# Fitting a minibinder to an Mrr domain

A cysteine sits on a strand of the target, among valines, leucines and isoleucines bordered by polar residues. The target is a restriction endonuclease type IV Mrr domain-containing protein from Methylococcales, and the binder is a 66-residue helical miniprotein. All structures and outcomes here are model predictions, untested by experiment.

Target sequence: MRPSAVRLFRECGIDVHEVYQNINVKRDGEGLELDLLVVNEKDAVAIECKNNLSIDDVNEHLARLDKIKRLMPRYKDNRILGAVAGMIIPDNVATYAIRKGLYVIGQNGDHLELRNESVFVPNVW

Starting binder: DSSSKSSFEKVIIATVYTLLEIKKYEKSGGKGSRKKARILKKALKDAIDSRNFSALFFLYFFLKNQ

Predicted structure:
């Protein structure tokens, strides 16, 4: 048994550096509205949340992701990852979002969890 | 290691769940629902701003079990 594993569990706590909600940024005539950005040292995950997620919601979020580094250059050295989340996500919407390289967070029984398979490789913006 | 990935994911899930519940109450449109949404928004904002992840997880488990 490795004592460092126990110590790591207690000392690491939460590997999250920043959490921002309801971001509204305007820069050089462009705008970005984002529900949630969760940041650690390596990654910044931009998350769009809808109770009932649609294809249009996914497309709007893809457009946001294309603008993040330009509008928020403080994250230029992070991997920008995308996620969409919903209580209701039709199968075709989930499939579409996954094909676009997004993480999909939906209900599975009594929990929210990632719907992406372990072989999924996210797009990096 | 796997604990670090798990806690990053746990924060994402807890925050997303809380936000979805807030949006649900806002959409319901009743006076009680809008008041509950405002209370939850403030609690979430306070937890995030102070990096009080224990409060965040309490909110998540409270909402999940109601």
């Amino acid at each position: 048994m490795r004592p460092s594993a126990v110590r790591l569990f207690r000392e690491c706590g939460i590997d999250v550096h920043e959490v921002y909600q309801n971001i509204n940024v305007k820069r050089d005539g462009e705008g970005l509205e984002l529900d949630l950005l969760v940041v650690n040292e390596k990654d910044a995950v931009a998350i769009e949340c809808k109770n009932n997620l649609s294809i249009d919601d996914v497309n709007e979020h893809l457009a946001r992701l294309d603008k993040i580094k330009r509008l928020m250059p403080r994250y230029k050295d992070n991997r920008i990852l995308g996620a969409v989340a919903g209580m209701i996500i039709p199968d075709n919407v989930a499939t579409y979002a996954i094909r676009k390289g997004l993480y999909v967070i939906g209900q599975n029984g009594d929990h929210l969890e990632l719907r992406n398979e372990s072989v999924f490789v996210p797009n990096v913006w | 290691d796997s604990s670090s990935k798990s806690s990053f994911e746990k924060v994402i899930i807890a925050t997303v769940y809380t936000l979805l519940e807030i949006k649900k109450y806002e959409k319901s449109g009743g006076k009680g629902s809008r008041k509950k949404a405002r209370i939850l928004k403030k609690a979430l904002k306070d937890a995030i701003d102070s990096r009080n992840f224990s409060a965040l997880f309490f909110l998540y488990f409270f909402l999940k079990n109601q």

Each mutant is built on, and compared with, the best design so far, called the reference.

## The first helix and its flanks

The binder's Tyr17 touches target Leu112, while its Leu20 lies against Cys49, Lys50, Gly86, Met87 and Leu112. With glutamine in place of Tyr17 and phenylalanine in place of Leu20, where does predicted binding stand?

Result: About level with the reference, which stays. Gln17 hydrogen-bonds to the backbone of target Leu112 and Phe20 adds Ala85, but binder Lys64 loses its hydrogen bond to target His111. Gains and losses may cancel.

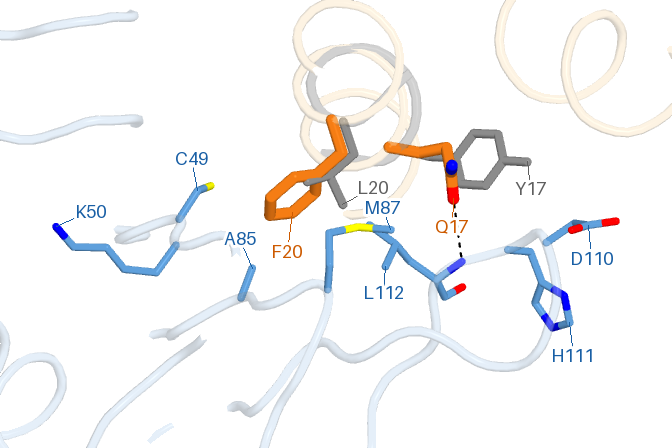
Glutamine in place of Tyr17 and phenylalanine in place of Leu20 (old side chains gray, new orange), near target Cys49, Met87 and Leu112 (blue). Throughout, dashed lines are the polar contacts of just the one model drawn; the text follows the consensus of the predictions, so the two can differ.

Binder Glu9 grazes target Leu114, and Val16 nestles among Ile47, Cys49, Ile105 and Leu112. Do alanine in place of Glu9 and leucine in place of Val16 weaken predicted binding?

Result: Yes, it is weaker. No reliable pose emerges. Leucine may crowd the space valine fills, though either replacement could be responsible.

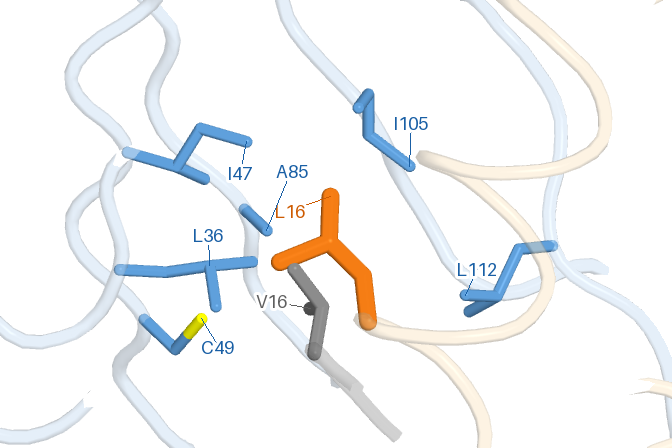
Leucine in place of Val16, with target Ile47, Cys49 and Leu112.

Binder Leu19 touches target Cys49, while Ser54 has no lasting contact. How do lysine in place of Leu19 and glutamate in place of Ser54 alter the modelled interaction?

Result: It is enhanced, and this mutant becomes the reference. Lys19 forms a salt bridge with target Asp35, hydrogen-bonds to Gln21 and leans on Leu36, while Glu54 brushes Val6 and Phe9. Lysine's greasy stem and charged tip plausibly suit this mixed border, but its share of the gain is unknown.

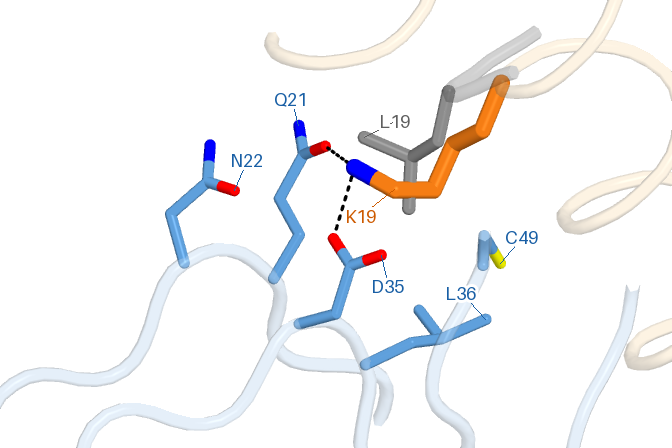
Lysine in place of Leu19, with target Gln21, Asp35 and Leu36.

## The supporting helices

Binder Glu54 only skims target Val6 and Phe9, and Phe61 has no stable contact. What happens to predicted binding with isoleucine in place of Glu54 and lysine in place of Phe61?

Result: It probably deteriorates. Ile54 settles against target Ala5 and Phe9, and Lys61 finds no partner. These contacts do not explain the loss.

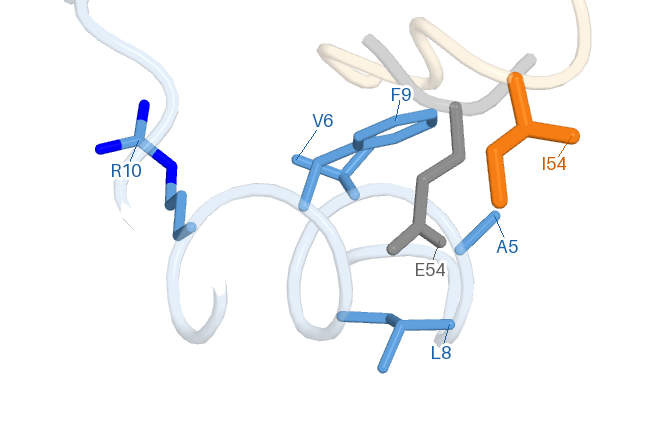
Isoleucine in place of Glu54, with target Ala5, Val6 and Phe9.

Binder Leu44 lightly touches target Gln21, much as Glu54 touches Val6 and Phe9. Where do isoleucine in place of Leu44 and glutamine in place of Glu54 leave predicted binding?

Result: Far behind the reference. The binder cannot be placed with confidence, which such slight contacts hardly account for.

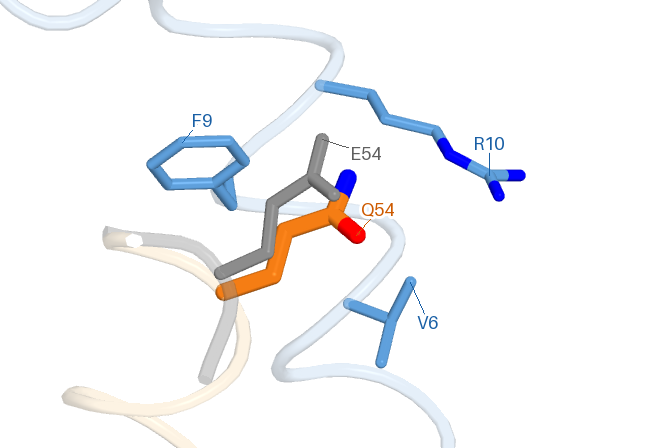
Glutamine in place of Glu54, with target Val6, Phe9 and Arg10.

## The hydrophobic strands

Binder Val16 occupies its niche by target Ile47 and Cys49, and Phe53 covers target Ile14 and Val16. Is binding predicted to weaken with leucine in place of Val16 and tyrosine in place of Phe53?

Result: Yes, greatly. The pose becomes uncertain. Leucine may be too large, and tyrosine may press a hydroxyl against a nonpolar surface.

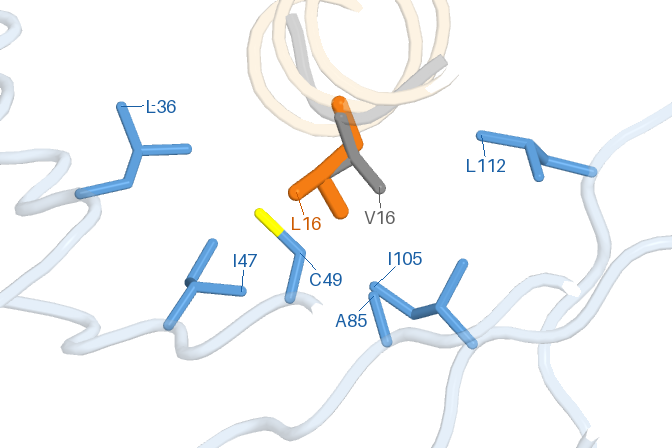
Leucine in place of Val16, beside target Ile47, Ile105 and Leu112.

Binder Phe8 spans target Val38, Val39, Asn40, Asp43 and Val45, while Ile12 meets Val38, Val45 and Ile47. How do methionine in place of Phe8 and threonine in place of Ile12 affect the modelled interaction?

Result: It is diminished. Met8 keeps the ring's partners, but Thr12 retains only Ile47. Binder Val16 also loses target Ile47, and the Lys19 salt bridge disappears. A smaller, more polar residue at 12 may loosen the fit.

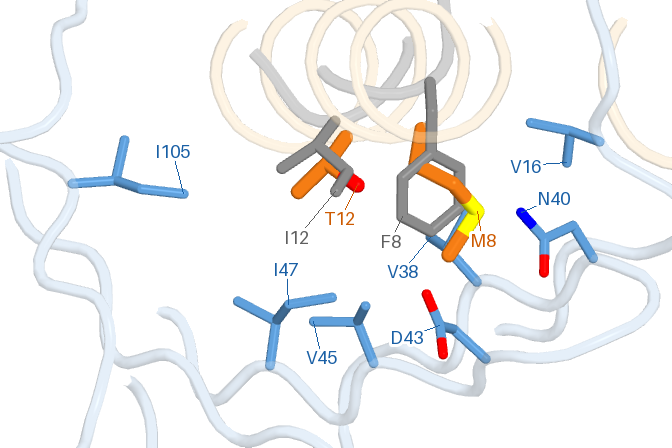
Methionine in place of Phe8 and threonine in place of Ile12, with target Val38, Val45 and Ile47.

Binder Ile12 rests on target Val38, Val45 and Ile47, whereas Phe61 lacks a regular partner. What becomes of predicted binding with serine in place of Ile12 and tyrosine in place of Phe61?

Result: It probably deteriorates sharply. No dependable pose remains. Serine likely leaves the hydrophobic patch poorly covered, although tyrosine may contribute.

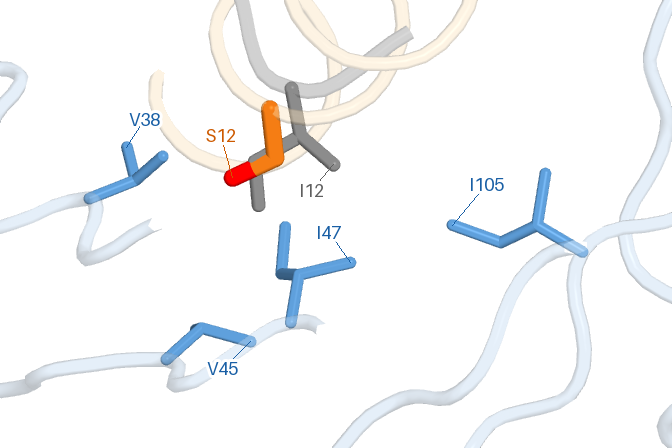
Serine in place of Ile12, with target Val38, Val45 and Ile47.

Binder Val16 contacts target Ile47, Cys49, Ile105 and Leu112, while Asp46 makes no persistent contact. With threonine in place of Val16 and glutamate in place of Asp46, how does predicted binding compare?

Result: Roughly level with the reference, which is retained. Thr16 keeps only Leu112, and Glu46 gains no partner. Binder Lys19 trades its salt bridge for a hydrogen bond to target Asn22.

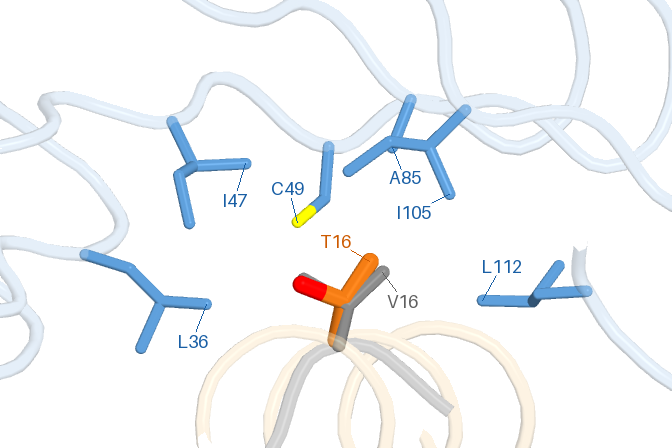
Threonine in place of Val16, with target Ile47, Cys49 and Leu112.

Does threonine in place of Val16 alone, in that same niche, weaken predicted binding?

Result: Yes, severely. The model offers no trustworthy pose. Threonine resembles valine in shape, but its hydroxyl may suit these nonpolar surroundings poorly. Any such penalty depends on context, and the contacts do not reveal why the mutant with Glu46 holds level.

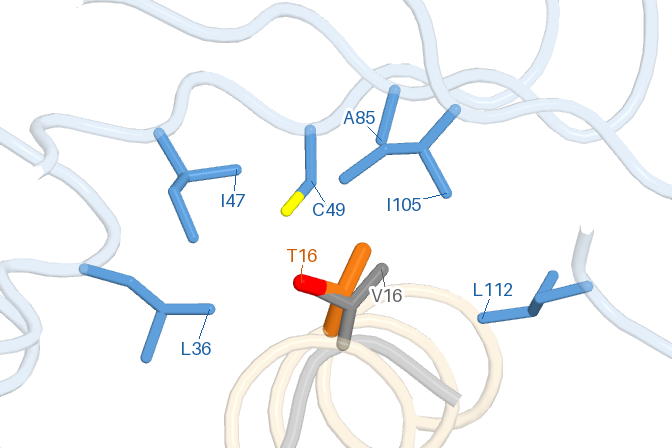
Threonine in place of Val16, beside target Ile47, Ile105 and Leu112.

Binder Ile12 sits on target Val38, Val45 and Ile47, and Arg51 hydrogen-bonds to the backbone of His17. How do phenylalanine in place of Ile12 and lysine in place of Arg51 change the modelled interaction?

Result: It is greatly diminished. The binder's placement is unresolved. The ring may be too bulky, or lysine may fail to reproduce arginine's hydrogen bond.

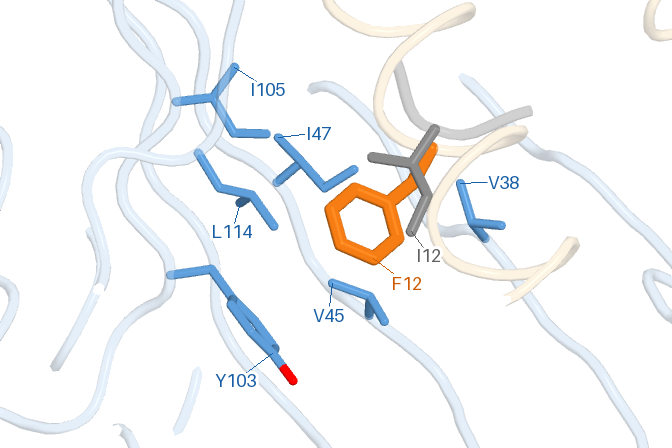
Phenylalanine in place of Ile12, with target Val38, Ile47 and Ile105.

Binder Val16 adjoins target Ile47 and Cys49, and Glu54 grazes Val6 and Phe9. What happens to predicted binding with leucine in place of Val16 and aspartate in place of Glu54?

Result: It probably falls steeply, leaving no credible pose. Leu16 has now fared worse with three different companions, which suggests crowding without isolating it.

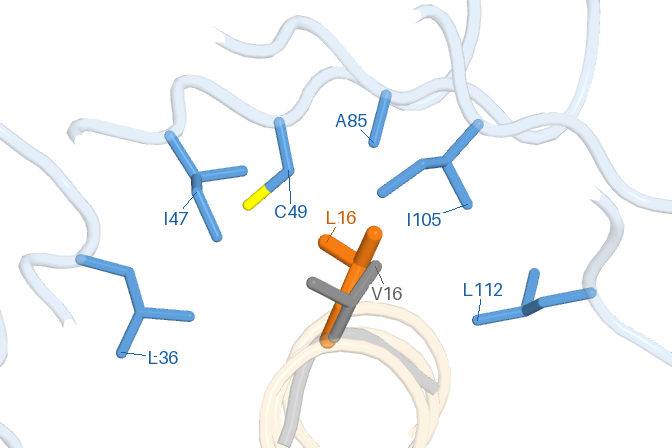
Leucine in place of Val16, near target Leu36, Ile47 and Cys49.

Binder Phe8 lies across target Val38 and its neighbours, while Leu20 touches Cys49, Gly86, Met87 and Leu112. Where does predicted binding stand with leucine in place of Phe8 and serine in place of Leu20?

Result: Far behind the reference. The pose is unreliable. Both side chains shrink, probably removing hydrophobic cover at separate points along the helix.

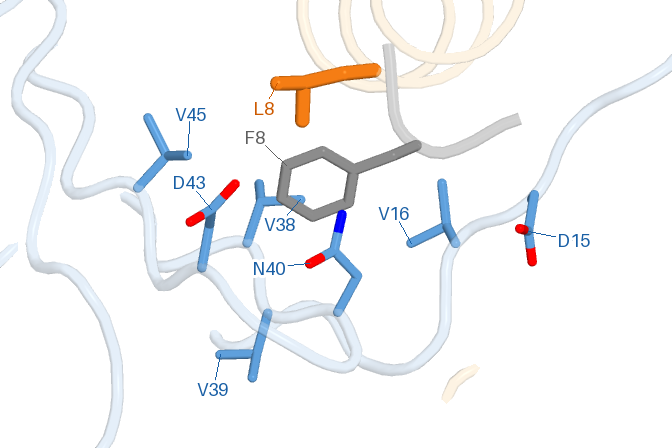
Leucine in place of Phe8, with target Val38, Asn40 and Val45.

## The periphery

Arg34, on the binder's second helix, has no sustained contact with the target. Does leucine in place of Arg34 make a weaker predicted binder?

Result: No, a stronger one, which becomes the reference. Leu34 has no lasting contact either, so any benefit is presumably indirect, perhaps through the binder's own fold.

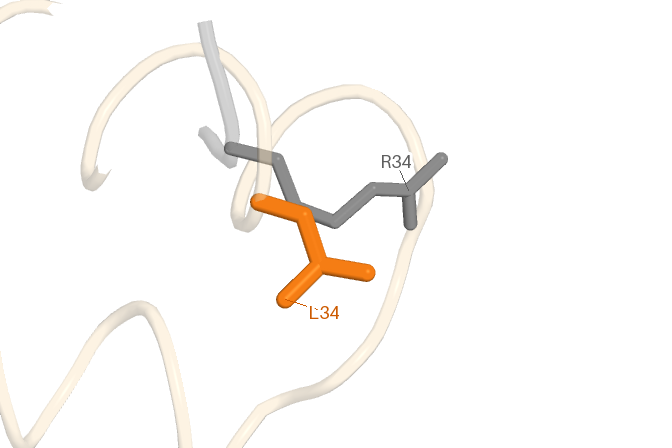
Leucine in place of Arg34, with no target residue close enough to draw.

Binder Ile48 rests against target Val19 and Gln21, while Phe58 has no consistent contact. How do lysine in place of Ile48 and aspartate in place of Phe58 alter the modelled interaction?

Result: It is much diminished, with no well-defined pose. Charges at these formerly hydrophobic positions could disrupt the contact with Val19, the binder's own packing, or both.

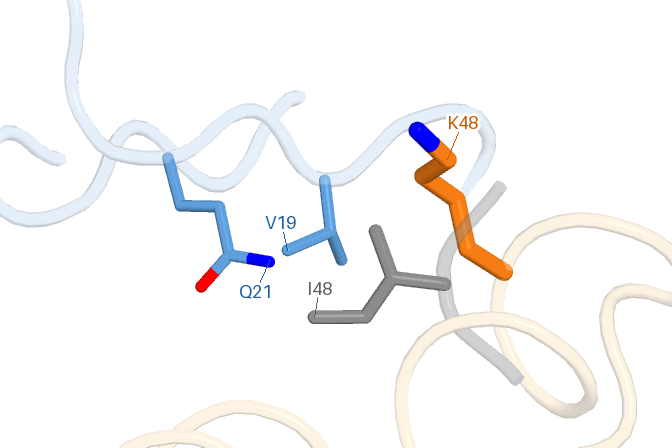
Lysine in place of Ile48, with target Val19 and Gln21.

Binder Lys23 touches target Cys49 and makes a backbone hydrogen bond to Asn51, while Lys64 skims Asp110 and His111. What happens to predicted binding with leucine in place of Lys23 and isoleucine in place of Lys64?

Result: It probably improves, making this mutant the reference. Leu23 keeps those contacts and adds target Lys50, and Ile64 rests on Asp110. Binder Tyr17 gains Asp110 and His111, and Glu21 hydrogen-bonds to Gln107, though Leu20 loses Cys49. Closer packing at the edges may help, but neither replacement can be credited alone.

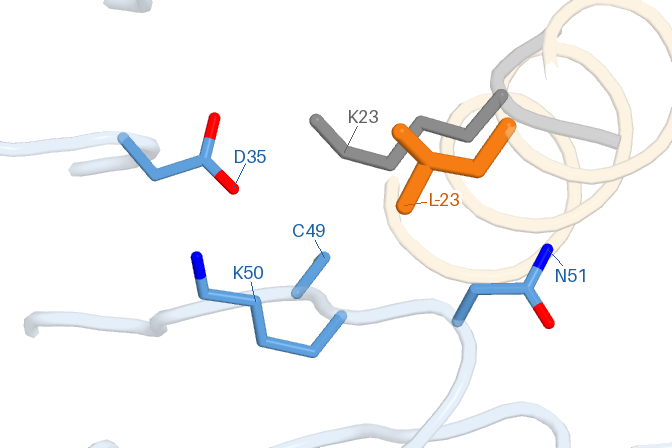
Leucine in place of Lys23, with target Cys49, Lys50 and Asn51.

## The whole interface

The best design carries Lys19, Leu23, Leu34, Glu54 and Ile64. It has a confidently modelled interface and is predicted to bind far better than the start.

Final binder: DSSSKSSFEKVIIATVYTKLEILKYEKSGGKGSLKKARILKKALKDAIDSRNFEALFFLYFFLINQ

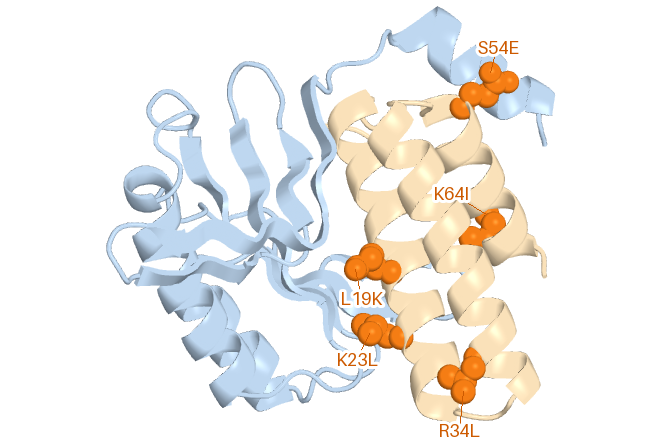
The final complex, with the target pale blue, the binder pale orange and the changed side chains as orange spheres.

The predictions favor a hydrophobic stripe along the binder's first helix: aromatic Phe8 over target Val38 and Val45, branched Ile12 on Val38 and Ile47, compact Val16 between Ile47, Cys49 and Leu112, and a sizeable nonpolar residue at 20 beside Met87. At the borders, they favor designs with Lys19 near target Asp35 and Leu23 against Cys49 and Lys50, backed by Ile48 on Val19, Arg51 at the His17 backbone and Phe53 on Ile14. Leucine at 34 is favored despite making no steady contact.

They generally disfavor added bulk or polarity at binder positions 12 and 16, smaller side chains at 8 and 20, and charges at 48 and 58. Most of that evidence comes from paired replacements, so advice about any single position remains an inference.